User: Which surface of the target does this 94-residue minibinder cover? The target is an adhesin from Jiulongibacter sediminis, possibly a single domain of it.

Target: MVSFTETAKKKILEALSQPGISESYALRLGLSGGACAGKYIIGFDQKAADDDKYFIDGIPVIIAKKHLMYLMGKKVDYKTENNESFFGIE

Starting binder: GPKRPLDVRMFVTLPSDPSARNEIEVLLIFENSKGRERRLTAIATVNPADPEAVEIRLLSVEGEGEEEDEEVRELIRRALEIGRNIARVFLSPN

Advisor: It covers a strand edge and the hydrophobic patch beside it. Binder M10 and V12 pair with the backbone of target F44 and I42, while binder I86, V89 and F90, on a helix, lie across target A15, I21, F44 and F87. All structures and binding changes here come from computation, not measurement.

User: What does the first step, M10F/E81R in the binder, do?

Advisor: It comes out about level in the prediction, so the starting design remains the baseline. Binder F10 meets target Y25 but gives up methionine's backbone bond and side-chain contact with F44. Binder position 81 has no lasting target contact either way.

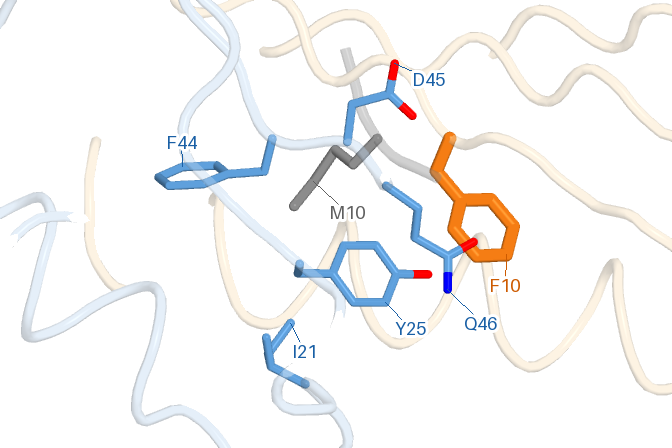
M10F near target Y25 and F44, with the old side chain gray, the new one orange and target residues blue. Here and below, any dashes link polar atoms that lie close in one sampled model; some don't hold up in repeat predictions, and the text doesn't count them.

User: What about D7E/V8L/F90D?

Advisor: This is expected to hurt greatly. The binder cannot be placed reliably, so its new contacts are unknown. Its F90 lies against target A15, F44 and F87 in the baseline, and burying a charge there is probably costly, though the other replacements may contribute.

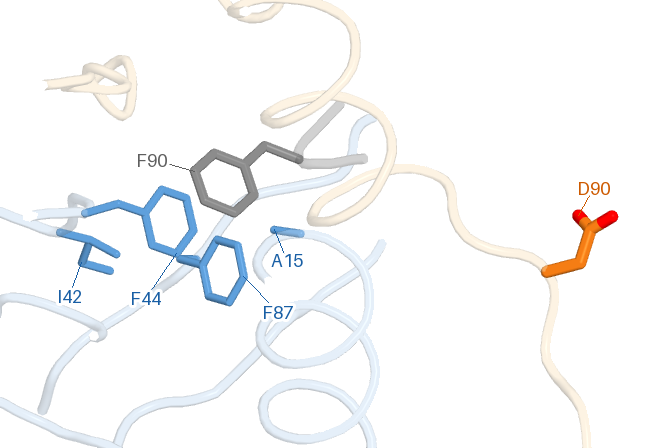
F90D laid onto the earlier pose, near target A15, F44 and F87.

User: And M10V/I86V?

Advisor: It comes out far ahead in the prediction and becomes the baseline. Binder V10 keeps its backbone bond and packing with target F44, while V86 retains I21 and F44 but leaves A15 and Q18. Binder L14 gains a backbone bond to target Y40, T13 reaches K39, and F90 reaches I42. The smaller side chains may let strand and helix settle closer, but neither can be credited alone.

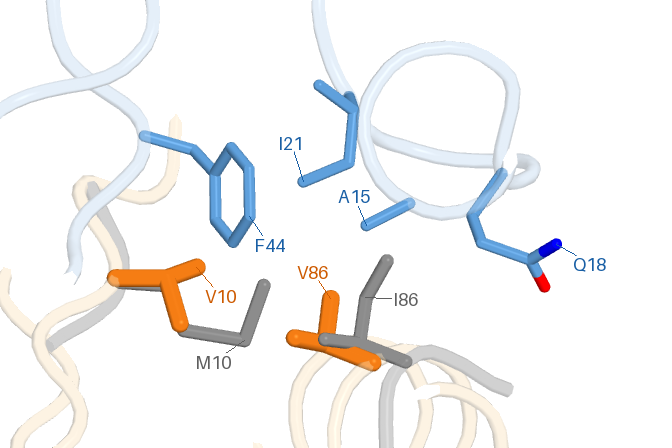
M10V and I86V with target A15, Q18, I21 and F44.

User: How does S16D/N22Y/V89W fare on that baseline?

Advisor: It scores far below. Binder W89 trades target E14 and Q18 for F44 and F87, and binder R21 loses its salt bridge to target E81. Positions 16 and 22 still only graze the target, so I suspect the bulky tryptophan shifts the binder.

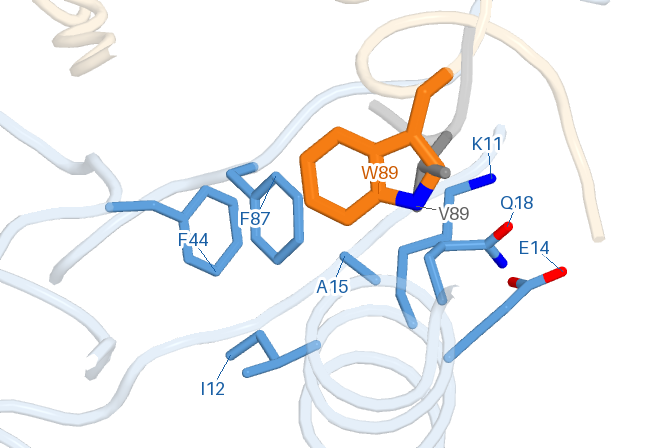
V89W among target K11, E14, Q18, F44 and F87.

User: What happens with L14R/L91Y/P93A?

Advisor: A much weaker binder is expected. Binder R14 abandons target Y40, I42, F87 and I89 for a salt bridge with E84. Y91 also engages target E84, while position 93 stays peripheral. The new polar contacts apparently cannot repay the loss of leucine's hydrophobic seat.

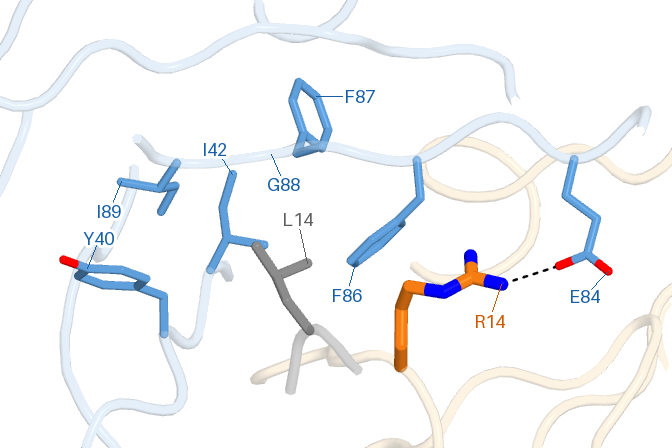
L14R with target Y40, I42, E84 and F87.

User: And V10I/V89T/L91A?

Advisor: That falls far behind in the prediction, with no dependable binding arrangement. Threonine adds a hydroxyl where binder V89 lies against the target helix, and isoleucine adds bulk beside target F44. Either could be unfavorable, as could shortening binder L91.

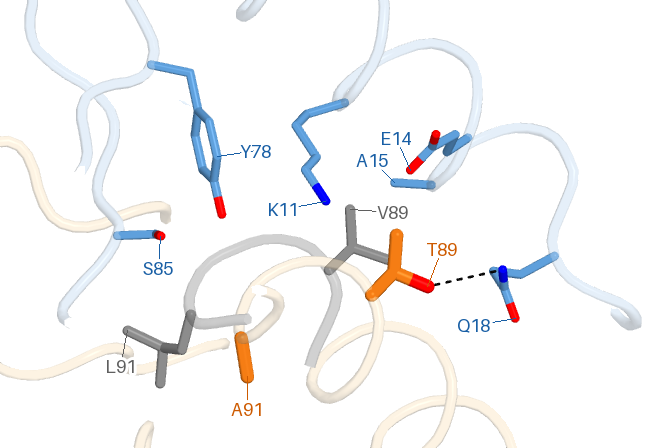
V89T and L91A near target K11, A15, Y78 and S85.

User: What does E23R/L91N do?

Advisor: It is expected to hurt badly. Binder position 23 makes no stable target contact, and 91 only brushes target Y78 and S85 before and after. Binder V10 loses its packing against target F44, but the local contacts do not explain the drop.

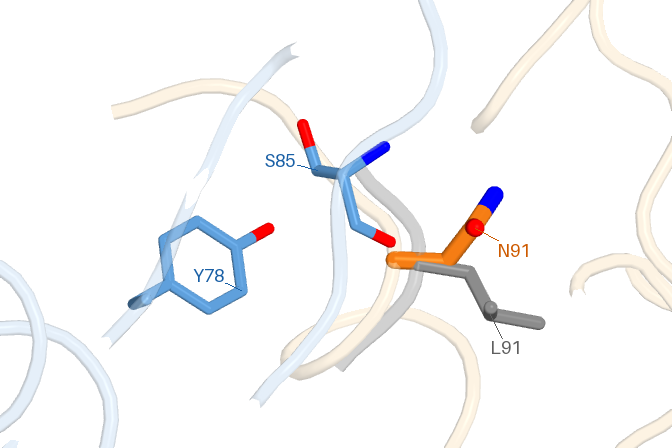
L91N beside target Y78 and S85.

User: How about L6T/L14M/S16E?

Advisor: This step scores far below the baseline. Binder M14 still touches target Y40, I42 and F87, but loses I89 and the backbone bond to Y40. Binder E16 leans on target K39, and T6 loses a faint contact with G20. Hydrophobicity alone may be insufficient at position 14.

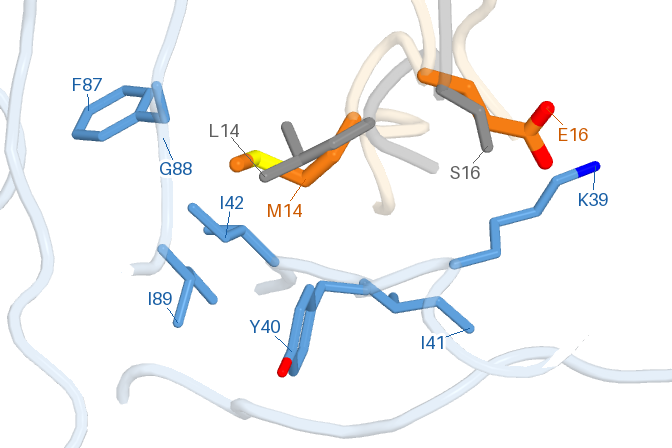
L14M and S16E with target K39, Y40, I42 and I89.

User: And V8A/V86H?

Advisor: The prediction puts it far behind and finds no trustworthy placement. In the baseline, binder V86 rests against target I21 and F44, where a larger, more polar histidine plausibly fits poorly. The effect of V8A cannot be separated.

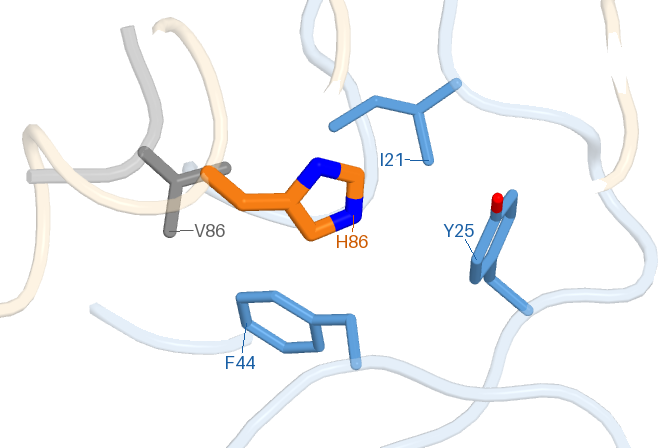
V86H near target I21, Y25 and F44.

User: What comes of L14I/L91Q?

Advisor: It is expected to be a much weaker binder. Binder I14 keeps target I42 and F87 but loses Y40 and I89, while Q91 stays marginal. Binder V10, V86 and V89 also shed contacts. Isoleucine branches closer to the backbone than leucine, which may disturb the fit.

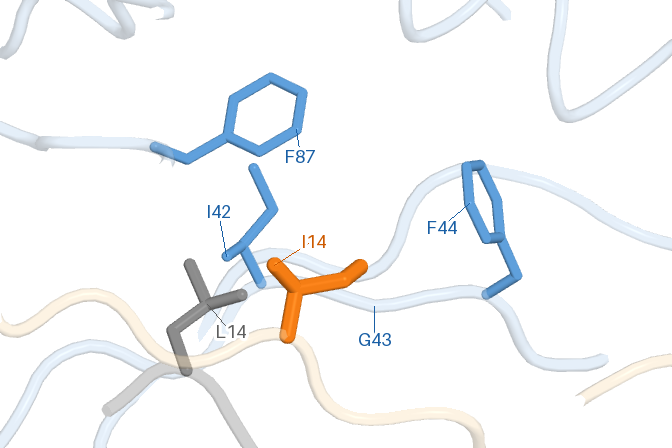
L14I near target I42 and F87, with the old binder laid onto the new pose.

User: And V10L/R21W/L91Y?

Advisor: It scores far below the baseline, and its position on the target is uncertain. Tryptophan cannot reproduce the salt bridge from binder R21 to target E81, and leucine may crowd target F44, but these are inferences from the old contacts.

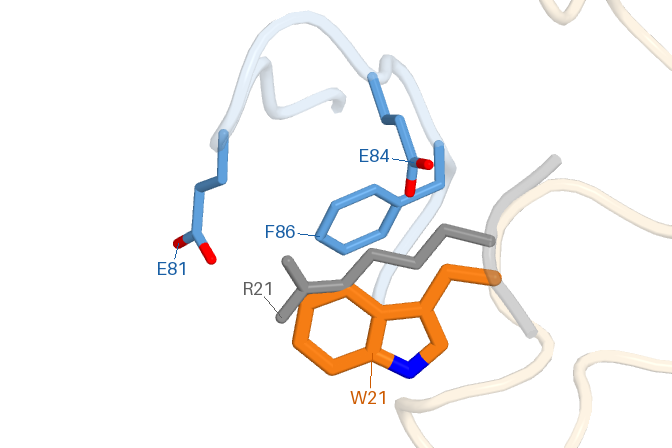
R21W with target E81, E84 and F86.

User: How does V10I/L14F compare?

Advisor: It comes out far behind in the prediction. Binder I10 keeps the backbone bond to target F44 but loses the packing. F14 lies on target F86 and F87, giving up Y40, I42 and I89, which suggests the ring does not fit leucine's place.

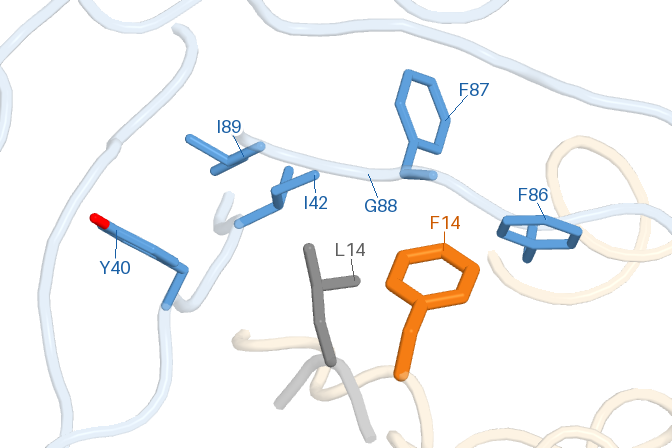
L14F among target Y40, I42, F86 and F87.

User: What about V8L/R9K/P93M?

Advisor: These replacements are expected to hurt severely, and no reliable complex emerges. Binder R9 forms a salt bridge with target D45 in the baseline. Lysine keeps the charge with a different reach and geometry, but the cause remains unresolved.

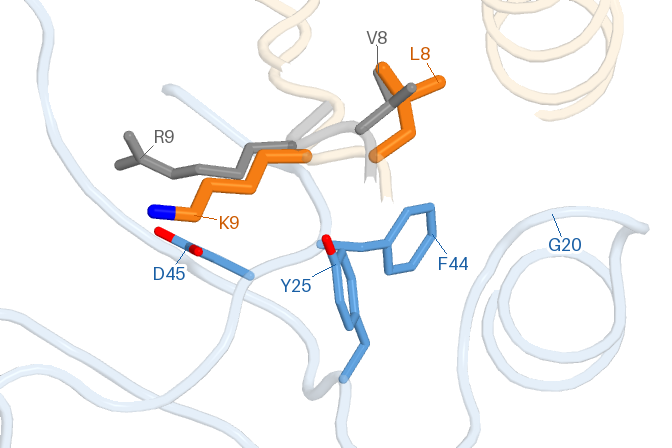
R9K and V8L near target Y25, F44 and D45.

User: And S16D/I24L/K34R?

Advisor: It scores above the baseline and is carried forward. Binder D16 only grazes target K39, as serine does, and positions 24 and 34 have no persistent target contact. An acid near that lysine might help, but the contacts offer no clear explanation.

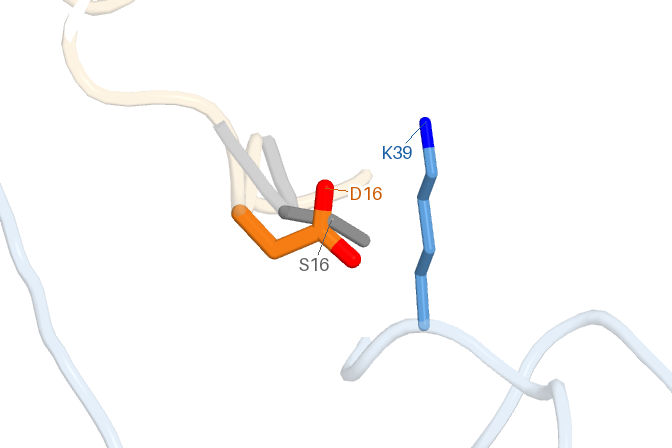
S16D beside target K39.

User: From there, what does F90L/L91N/S92N do?

Advisor: Much weaker binding is expected. Binder L90 keeps target F44 and F87 but loses I42, and binder V10 and V89 lose some packing. N91 stays peripheral and N92 preserves the backbone bonds to target K11 and Y78, so the missing ring is a plausible cause.

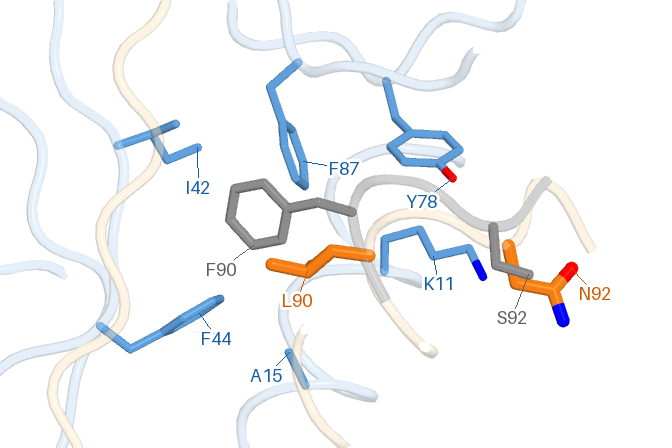
F90L and S92N with target K11, I42, F44 and Y78.

User: And just F90L/S92N?

Advisor: That also lands far behind in the prediction, so the drop does not require L91N. The backbone bonds from binder positions 90 and 92 persist, but the L90 side chain now rests only on target F87.

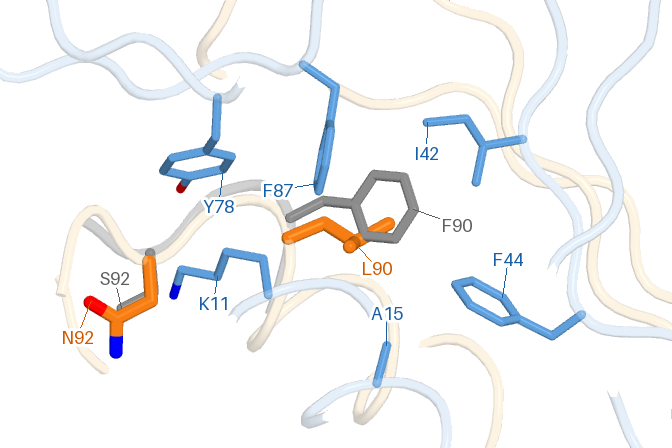
F90L and S92N near target K11, Y78 and F87.

User: What about A53D/F90L?

Advisor: It scores far below the baseline. Binder position 53 makes no lasting target contact, and L90 again loses target I42, strengthening the suspicion that leucine underfills this site.

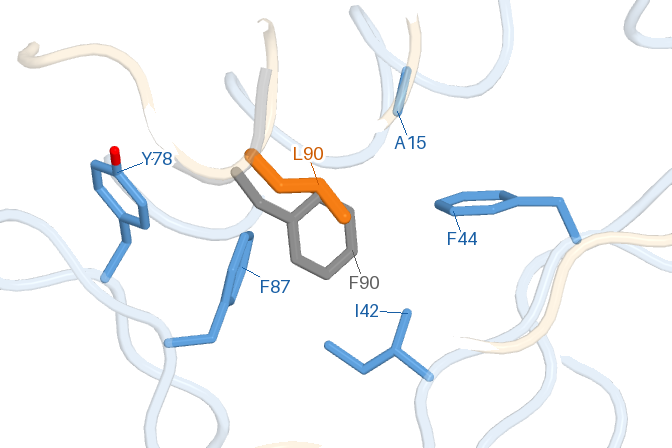
F90L among target I42, F44 and F87.

User: And E55R/S60R/F90L?

Advisor: It is expected to hurt, though less sharply. Neither new arginine engages the target steadily, and binder L90 keeps only target F87. F90L never appears alone, but every step containing it falls behind.

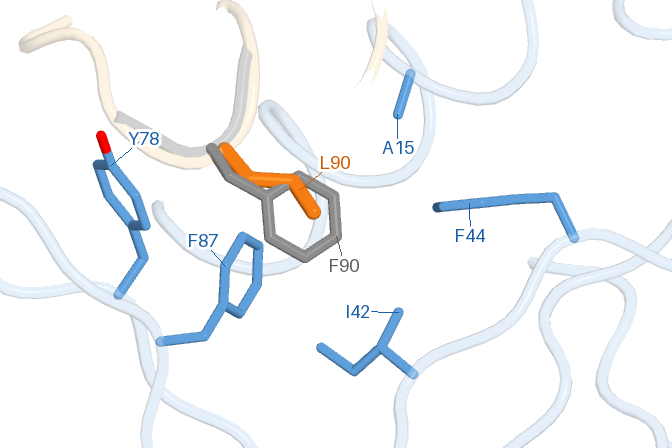
F90L with target I42, F44, Y78 and F87.

User: Which design is best overall?

Advisor: The one carrying M10V/S16D/I24L/K34R/I86V, which scores far above the start and has a confidently predicted interface.

Final binder: GPKRPLDVRVFVTLPDDPSARNELEVLLIFENSRGRERRLTAIATVNPADPEAVEIRLLSVEGEGEEEDEEVRELIRRALEIGRNVARVFLSPN

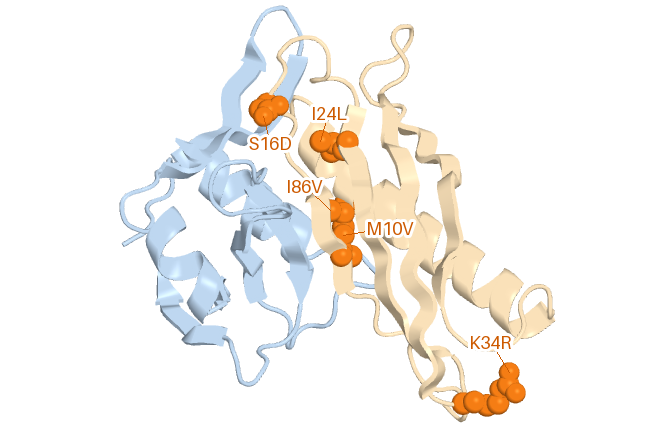
The final complex, with the target pale blue, the binder pale orange and side chains that differ from the start as orange spheres.

User: So what does this target want from a binder?

Advisor: The predictions favor backbone pairing from binder V10, V12 and L14 to target F44, I42 and Y40, backed by closely fitted hydrophobic side chains. On the binder, that means compact valines at 10, 86 and 89, leucine at 14, and phenylalanine at 90 spanning target I42, F44 and F87. At the edges, binder R9 and R21 form salt bridges with target D45 and E81.

Because the replacements come in groups, individual preferences are inferred. The predictions disfavor designs that put a charge or a different shape at 14, remove the ring at 90, add bulk or polarity at 86 or 89, enlarge V10, or replace either of those arginines.